Researcher: Here are the two sequences we start from.
Target, an SRPBCC family protein from unclassified Streptomyces, possibly one domain of it: MDTPLGEITLERGPSATRTPEALANGWEDWVLTLGEGPELRVRDVGAEEYIVRKRLEAGVEGEFNGKRFSVRTRSSFRRSARIVAFDGLGITFTARRLTLYAYEGNTCTAKGSAGRWTTTTRSAAGILSMCLFEWARMAHFLRTPFFRML
Starting binder, a 92-residue minibinder: GPSFEQQLKALLRRLADATPEQAERITREAQALIAREVGANPELDRQFFELLRNAVALRKAEAEGDDLAANRYSLRGMVMYPELLAKYRASQ

Predicted complex (target, then binder):
């Protein structure tokens, strides 16, 4: 993926956890790199549904520039209150109507629709998290329950 | 080839992320699938059309930001879908 800050590349490999569950489900560790610079690492990404729901509810561990974070979801009856949070990076993703939104703190920095993103962020963490959100199909966890059960 | 159930599930999955224009095309594809695979059973055909109509209404409620309507359509769909698949399987 090309961005205003550079090209993002993805390196995927088998989960370092290597439990029978991780192997059976094809969990992977991912490393996203912005240009030749910052890396965002995340463990135990599910192959087909990219971050299995129970993994995301328990918290998927990651690291950015030596700073630990976790990727978590918060379920809600109301769609607008569902989030995917990168706890430790201050980044959250929400859905409203047909649009996905990324926030850095309280500031909306990106909007996604139909697989396309427009961003004003100038932070490597913001760009890398947006790319991870898209490539790991995390929008699934913001879906209304009927669509999630499919 | 893929089963009716597999094809319907795939179409409903596509509907979950559809723009309004994509949703119209998906709806037409789903209607044609139901007519082909279920149309010989008029009552079951009608019930699958109602499931489809409910899914479209859910997507529309999401597009409009109507959380109460979206929740109601979602709960209805979660009840209807497995029941109709069970009826379909029993009718084969």
């Amino acid at each position: 993926m090309d961005t205003p800050l550079g090209e993002i590349t993805l390196e995927r490999g088998p989960s370092a956890t290597r439990t029978p569950e991780a192997l059976a489900n094809g969990w992977e560790d991912w490393v996203l790199t912005l240009g030749e610079g910052p890396e965002l690492r995340v463990r135990d990404v599910g192959a087909e549904e990219y971050i299995v729901r129970k993994r995301l509810e328990a918290g998927v561990e990651g690291e950015f520039n030596g700073k630990r974070f976790s990727v978590r979801t918060r379920s809600s009856f109301r769609r607008s209150a569902r989030i995917v949070a990168f706890d430790g990076l201050g980044i959250t993703f929400t859905a409203r109507r047909l649009t996905l939104y990324a926030y850095e703190g309280n500031t909306c920095t990106a909007k996604g629709s139909a697989g396309r993103w427009t961003t004003t962020t100038r932070s490597a963490a913001g760009i890398l998290s947006m790319c991870l959100f898209e490539w790991a199909r995390m929008a699934h966890f913001l879906r209304t329950p009927f669509f999630r059960m499919l | 080839g893929p089963s009716f159930e597999q094809q319907l599930k795939a179409l409903l999955r596509r509907l979950a992320d559809a723009t309004p224009e994509q949703a119209e095309r998906i709806t037409r594809e789903a209607q044609a699938l139901i007519a082909r695979e279920v149309g010989a059973n008029p009552e079951l055909d009608r019930q699958f059309f109602e499931l489809l109509r409910n899914a479209v209404a859910l997507r529309k409620a999401e597009a409009e930001g109507d959380d109460l309507a979206a929740n109601r359509y979602s709960l209805r769909g979660m009840v209807m879908y497995p029941e109709l698949l069970a009826k379909y399987r029993a009718s084969q």
Where does the binder sit?

Modeller: Mostly against the target's C-terminal stretch, where Thr144, Pro145, Phe146, Phe147, Met149 and Leu150 form a greasy, aromatic surface. Around it lie many arginines, including Arg79, Arg97, Arg137 and Arg143, and a loop carrying Phe77. Three binder helices do the work. Helix 1 brings Lys9, Leu12, Arg13, Ala16 and Asp17; helix 3 brings Leu51, Leu58, Arg59, Glu62 and Ala63; helix 4 brings Asn71, Ser74, Met78 and Tyr81. All of this is computed, structures and outcomes alike; nothing has been measured at the bench.

Researcher: The first round is E64P/M78I, on helices 3 and 4. Does this variant bind the target less well than the parent?

Modeller: Yes, much less well, by prediction, so the parent stays. In the parent, the binder's Met78 lies against the target's Pro145, Phe146 and Met149, while Glu64 only grazes Arg97. The variant has no reliable docked arrangement, so its new contacts can't be read. Proline tends to disrupt a helix, which may be part of the trouble, but the two mutations aren't separated.

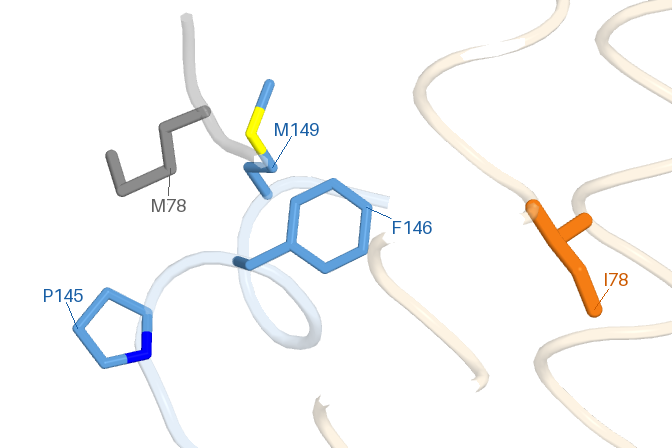
Close-up of M78I laid onto the parent's pose, with the old side chain gray, the new one orange and the target's Pro145, Phe146 and Met149 blue. These views use one predicted model apiece and draw its polar contacts as dashes; some don't hold up in repeat predictions, and the text doesn't count them.

Researcher: Next is N71E/M78A, both on helix 4. Is it a stronger binder than the parent?

Modeller: No, it is predicted to be far weaker, and the parent is unchanged. Asn71 starts out against the target's Phe77, and Met78 covers Pro145, Phe146 and Met149. Again the model finds no trustworthy placement. Alanine is much smaller than methionine, so a loss of greasy contact is a fair inference, though N71E may share the blame.

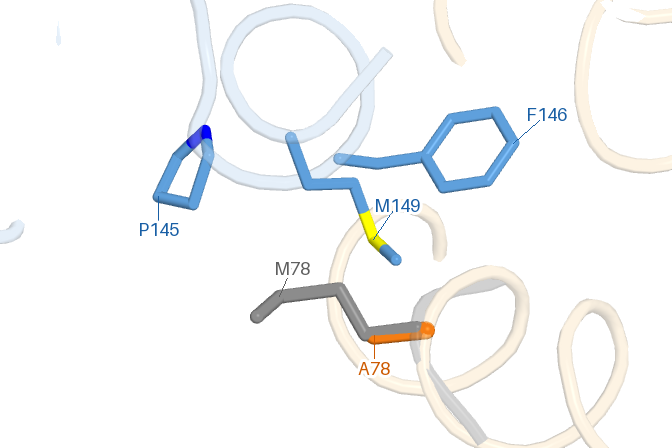
Close-up of M78A laid onto the parent's pose, beside the target's Pro145, Phe146 and Met149.

Researcher: Now four mutations together on helix 3: L58K/R59Q/E62K/A63P. Is this variant an improvement over the parent for binding the target?

Modeller: No, it's a large step backward in the predictions, and the parent holds. Before the change, Leu58 nestles against the target's Thr144, Phe146 and Phe147; Arg59 touches Leu98 and Phe147; Glu62 hydrogen-bonds to Thr144 and touches Phe147; Ala63 rests on Leu98. Afterward no pose can be relied on. Lysine at 58 would set a charge among phenylalanines, a likely handicap, but nothing isolates it.

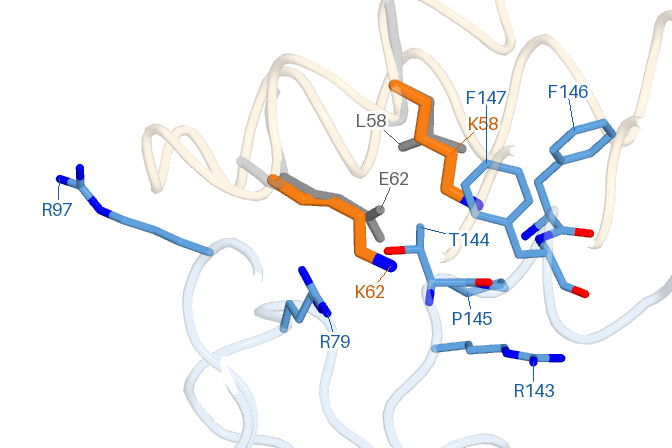
Close-up of E62K and L58K laid onto the parent's pose, with the target's Arg79, Arg97, Arg143, Thr144, Pro145, Phe146 and Phe147.

Researcher: The next round is A55G/D67L, on helix 3 and helix 4. Does it bind less well than the parent?

Modeller: Yes, far less well, as modelled, so neither mutation is kept. Both parent residues touch the target only lightly: Ala55 near Phe146 and Phe147, Asp67 near Arg79. The binding pose is lost. D67L removes a negative charge beside an arginine, which may hurt, yet contacts this slight don't account for so large a drop.

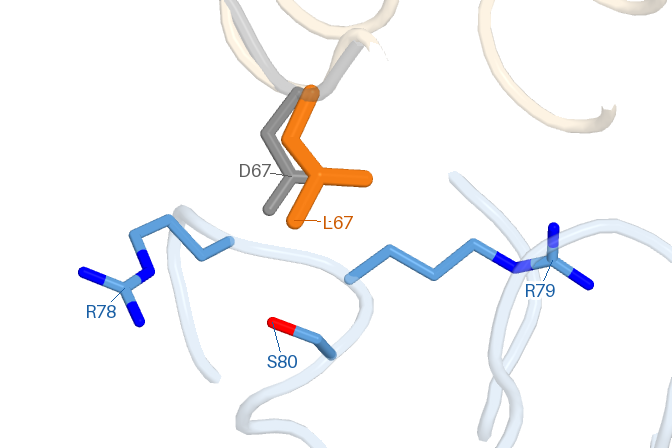
Close-up of D67L laid onto the parent's pose, near the target's Arg78, Arg79 and Ser80.

Researcher: L12Q/A63D touches helices 1 and 3. Is it a stronger binder than the parent?

Modeller: No, much weaker by prediction; the parent carries on. Leu12 sits on the target's Leu150 and Ala63 on its Leu98, two greasy meetings. With glutamine and aspartate there, the model can't place the binder with confidence. The likely reason is polarity, since both replacements are poor partners for leucine.

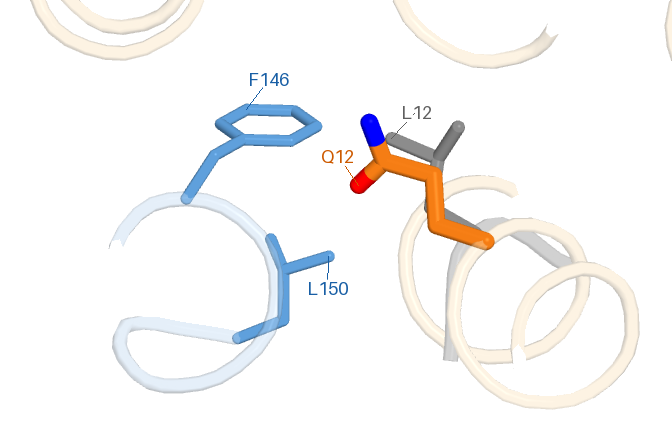
Close-up of L12Q laid onto the parent's pose, beside the target's Phe146 and Leu150.

Researcher: What about L12R/L58M: is it an improvement over the parent?

Modeller: No, the prediction is a big step backward, and the parent remains. Leu12 again gives up its place on the target's Leu150, and Leu58 its place against Thr144, Phe146 and Phe147. No dependable pose replaces them. Arginine brings a charge to a greasy spot on an arginine-rich target, so I'd suspect L12R first, without being able to prove it.

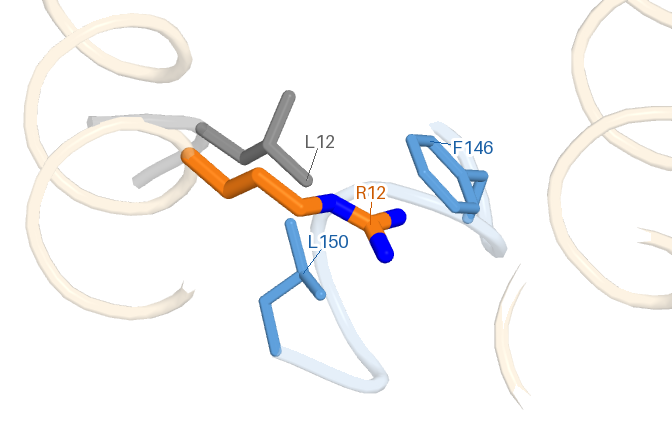
Close-up of L12R laid onto the parent's pose, beside the target's Phe146 and Leu150.

Researcher: A wider set now: A18G/E62I/S74N/G77Y. Does it bind the target less well than the parent?

Modeller: Yes, a great deal less well, the model predicts, so all four are dropped. In the parent, Glu62 hydrogen-bonds to the target's Thr144 and touches Phe147, and Ser74 hydrogen-bonds to the backbone of Phe146. Ala18, in a loop, merely brushes Leu98, and Gly77 brushes Phe146. The variant's pose is too uncertain to read. Isoleucine's side chain can't replace Glu62's hydrogen bond, which is one plausible cost among four changes.

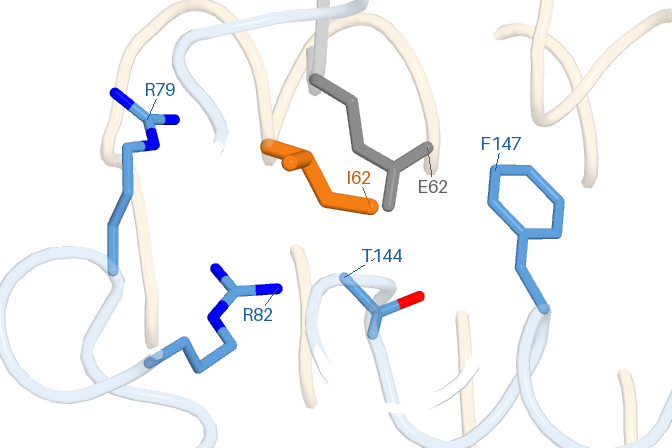
Close-up of E62I, with the target's Arg79, Arg82, Thr144 and Phe147.

Researcher: A16I/L75A pairs helix 1 with helix 4. Is it a stronger binder than the parent?

Modeller: Yes, it is predicted to be stronger, and both mutations carry forward into a new parent. Ala16 touches the target's Arg143 and Phe147; Ile16 meets His140, Phe147 and Leu150, and its backbone hydrogen-bonds to Arg143. Residue 75 has no steady target contact before or after. Elsewhere, Asp17 adds a salt bridge with Arg137, Glu62 gains one with Arg143, and Asp67 hydrogen-bonds to the backbone of Arg79. The extra pairing of acids with arginines fits the gain, but the round doesn't say which mutation earns it.

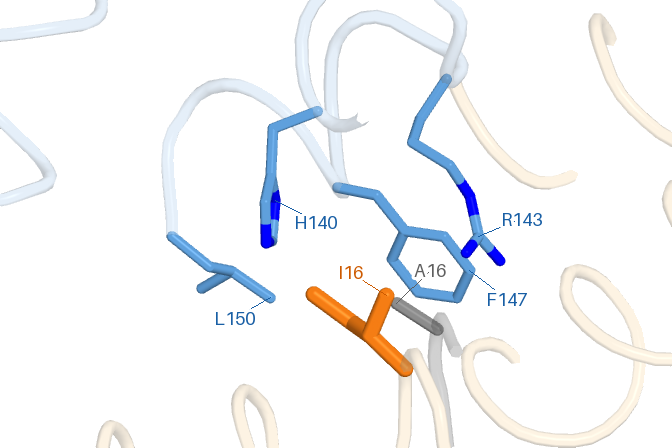
Close-up of A16I, with the target's His140, Arg143, Phe147 and Leu150.

Researcher: On that parent, D67E/N71Y changes two helix 4 positions. Is it an improvement?

Modeller: No, it's a steep step backward by prediction, and the parent stays. Asp67 touches the target's Phe77 and Arg78 and hydrogen-bonds to the backbone of Arg79; Glu67 only skims Arg79. Asn71 hydrogen-bonds to the backbone of Phe77, while Tyr71 keeps the contact with that ring but not the bond. Ile16 and Asp17 also lose contacts. Glutamate has the same charge as aspartate but is longer, so size probably matters at 67.

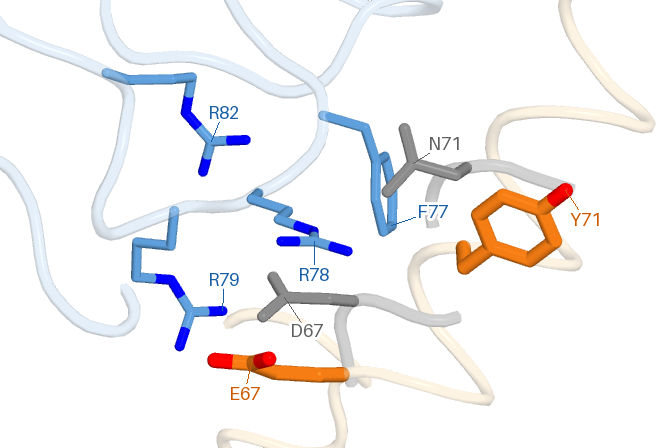
Close-up of D67E and N71Y, with the target's Phe77, Arg78, Arg79 and Arg82.

Researcher: Next, D17R/L58N/G65D/N71S. Does this variant bind less well than the parent?

Modeller: Yes, far less well in the predictions; none of the four is kept. Asp17 bridges the target's Arg137 and Arg143, Leu58 covers Thr144, Phe146 and Phe147, and Asn71 holds Phe77. Gly65, in a loop, just grazes Arg97. The pose dissolves. Arginine at 17 would face two arginines, so charge repulsion is a reasonable suspect, with three others beside it.

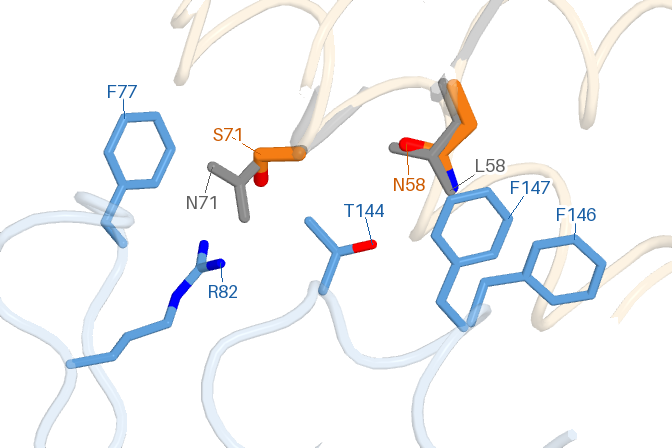
Close-up of L58N and N71S laid onto the parent's pose, with the target's Phe77, Arg82, Thr144, Phe146 and Phe147.

Researcher: I16G/G77L takes the new isoleucine away again. Is the result a stronger binder than the parent?

Modeller: Yes, stronger, according to the model, and both mutations join the parent. Gly16 barely meets the target's Phe147, giving up His140, Leu150 and the Arg143 hydrogen bond. Leu77 now rests on Phe146, which Gly77 only brushed. Leu15 reaches Phe147 and Pro20 reaches Leu98, while Leu12 loosens from Leu150 and two salt bridges go, Asp17 to Arg137 and Glu62 to Arg143. Greasy contact at 77 may help, but with losses on this scale the contacts don't fully explain the gain.

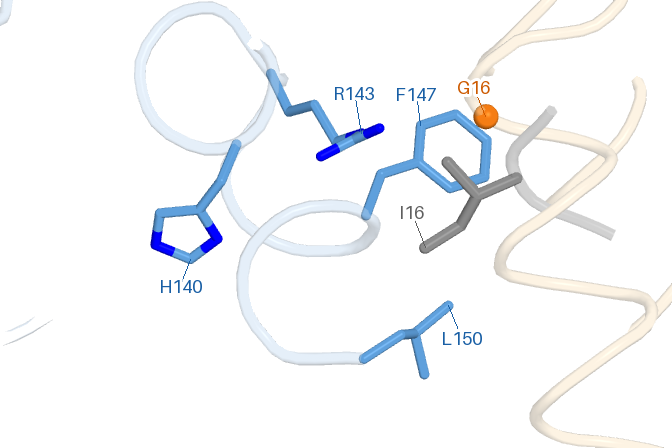
Close-up of I16G, with the target's His140, Arg143, Phe147 and Leu150.

Researcher: Now E62H/A63Y, neighbors on helix 3. Is it an improvement over the parent?

Modeller: No, it's predicted to be a major step backward, so the parent stands. Glu62 has a salt bridge with the target's Arg79, a hydrogen bond to Thr144 and contact with Phe147. His62 keeps only Arg79, through a hydrogen bond and packing. Tyr63 retains what Ala63 had, a backbone hydrogen bond to Arg97 and contact with Leu98. Leu15 and Pro20 lose their partners too. Losing glutamate's full negative charge beside arginine is the likeliest cost.

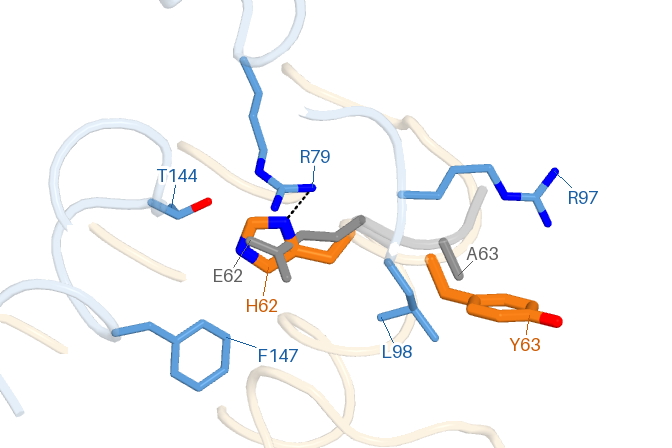
Close-up of E62H and A63Y, with the target's Arg79, Arg97, Leu98, Thr144 and Phe147.

Researcher: Q7R/K9V sits near the start of helix 1. Does it bind less well than the parent?

Modeller: Yes, markedly less well, by computation, and the parent is unchanged. Residue 7 has no steady contact either way. Lys9 lies along the target's Leu150, but Val9 touches nothing steadily, perhaps because it is shorter. Farther off, Arg59 leaves Leu98, and Asp67 loses Phe77 and its hydrogen bond to the backbone of Arg79.

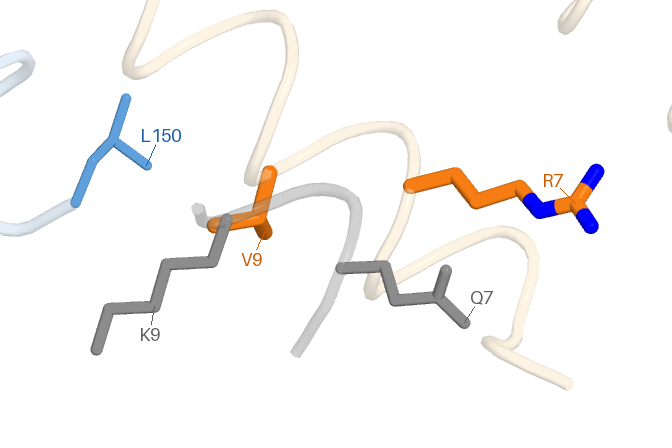
Close-up of K9V and Q7R, with the target's Leu150.

Researcher: L12F/Q22A/L58I/L77I spans all four helices. Is it a stronger binder than the parent?

Modeller: Yes, the model expects stronger binding, and all four mutations carry forward. Phe12 settles on the target's Phe146 and Leu150, where Leu12 had only light touches. Ile58 keeps Thr144, Phe146 and Phe147, and Ile77 keeps Phe146. Gln22 gives up a faint touch on Ala114. Arg59 loses Leu98 and Glu62 loses Phe147. A larger, aromatic side chain at 12 suits this greasy patch, though the credit remains shared.

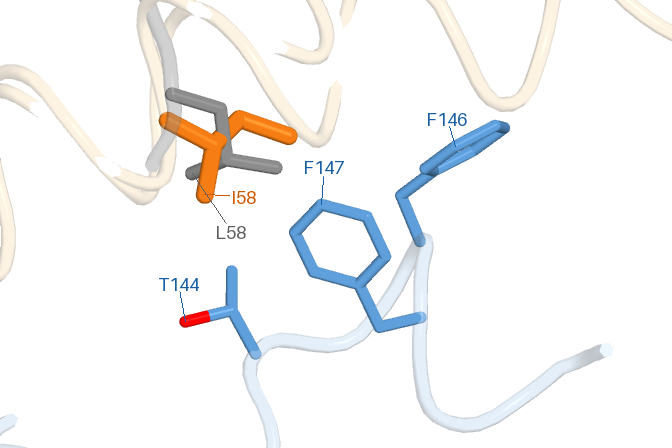
Close-up of L58I, with the target's Thr144, Phe146 and Phe147.

Researcher: And F12Y/S74L: is it an improvement over the parent?

Modeller: No, it's a pronounced step backward as predicted, and the parent is kept. Phe12 rests on the target's Phe146 and Leu150, and Ser74 hydrogen-bonds to the backbone of Phe146. No credible pose survives. Leucine's side chain can't make that hydrogen bond, a probable cost, while tyrosine's added hydroxyl may or may not matter.

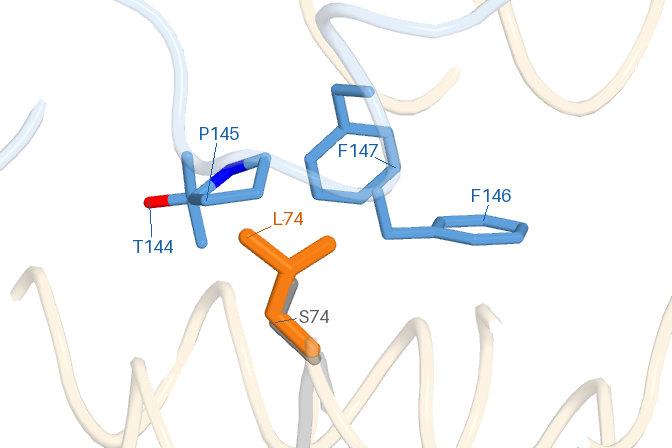
Close-up of S74L laid onto the parent's pose, with the target's Thr144, Pro145, Phe146 and Phe147.

Researcher: Which design comes out best overall?

Modeller: The parent from the L12F/Q22A/L58I/L77I round, which also carries A16G, L75A and position 77 changed from glycine to isoleucine. It is predicted to bind far better than the starting design, with a confident interface.
Best design: GPSFEQQLKALFRRLGDATPEAAERITREAQALIAREVGANPELDRQFFELLRNAVAIRKAEAEGDDLAANRYSARIMVMYPELLAKYRASQ

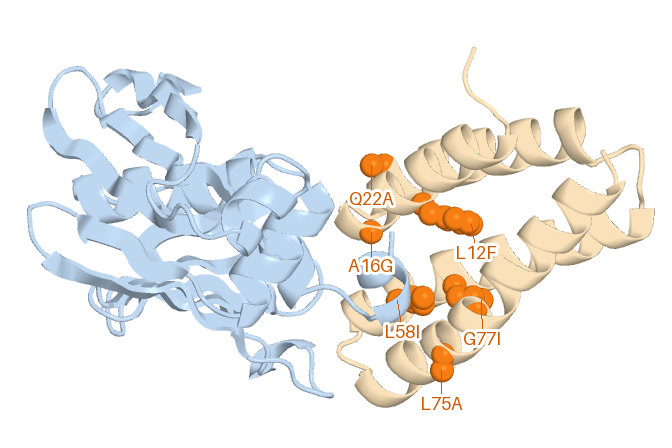
The whole complex, target pale blue and binder pale orange, with the side chains that differ from the start as orange spheres.

Researcher: So what does this target want from a binder?

Modeller: The predictions favor a greasy core ringed by well-placed polar groups. Against Phe146, Phe147 and Leu150, they favor phenylalanine at 12, leucine or isoleucine at 58 and 77, and methionine at 78. Polar or charged replacements at 12 and 58 appear only in losing sets, as do both smaller or reshaped versions of Met78.

Around that core, acids suit the arginines: Asp17 for Arg143, and Glu62 for Arg79, with Thr144 alongside. Asp67 and Asn71 hold the Phe77 loop, partly through backbone hydrogen bonds, and Ser74 does the same at Phe146. Every replacement tried at these five positions falls in a losing set. Ala63 and Lys9 are also best left alone on this evidence. Position 16 is more forgiving, since alanine, isoleucine and glycine all appear in parents.

What to avoid is positive charge facing the arginines, polar groups in the greasy patch, and proline within helix 3. Every round combines mutations, so these are leanings to test one at a time, not settled rules.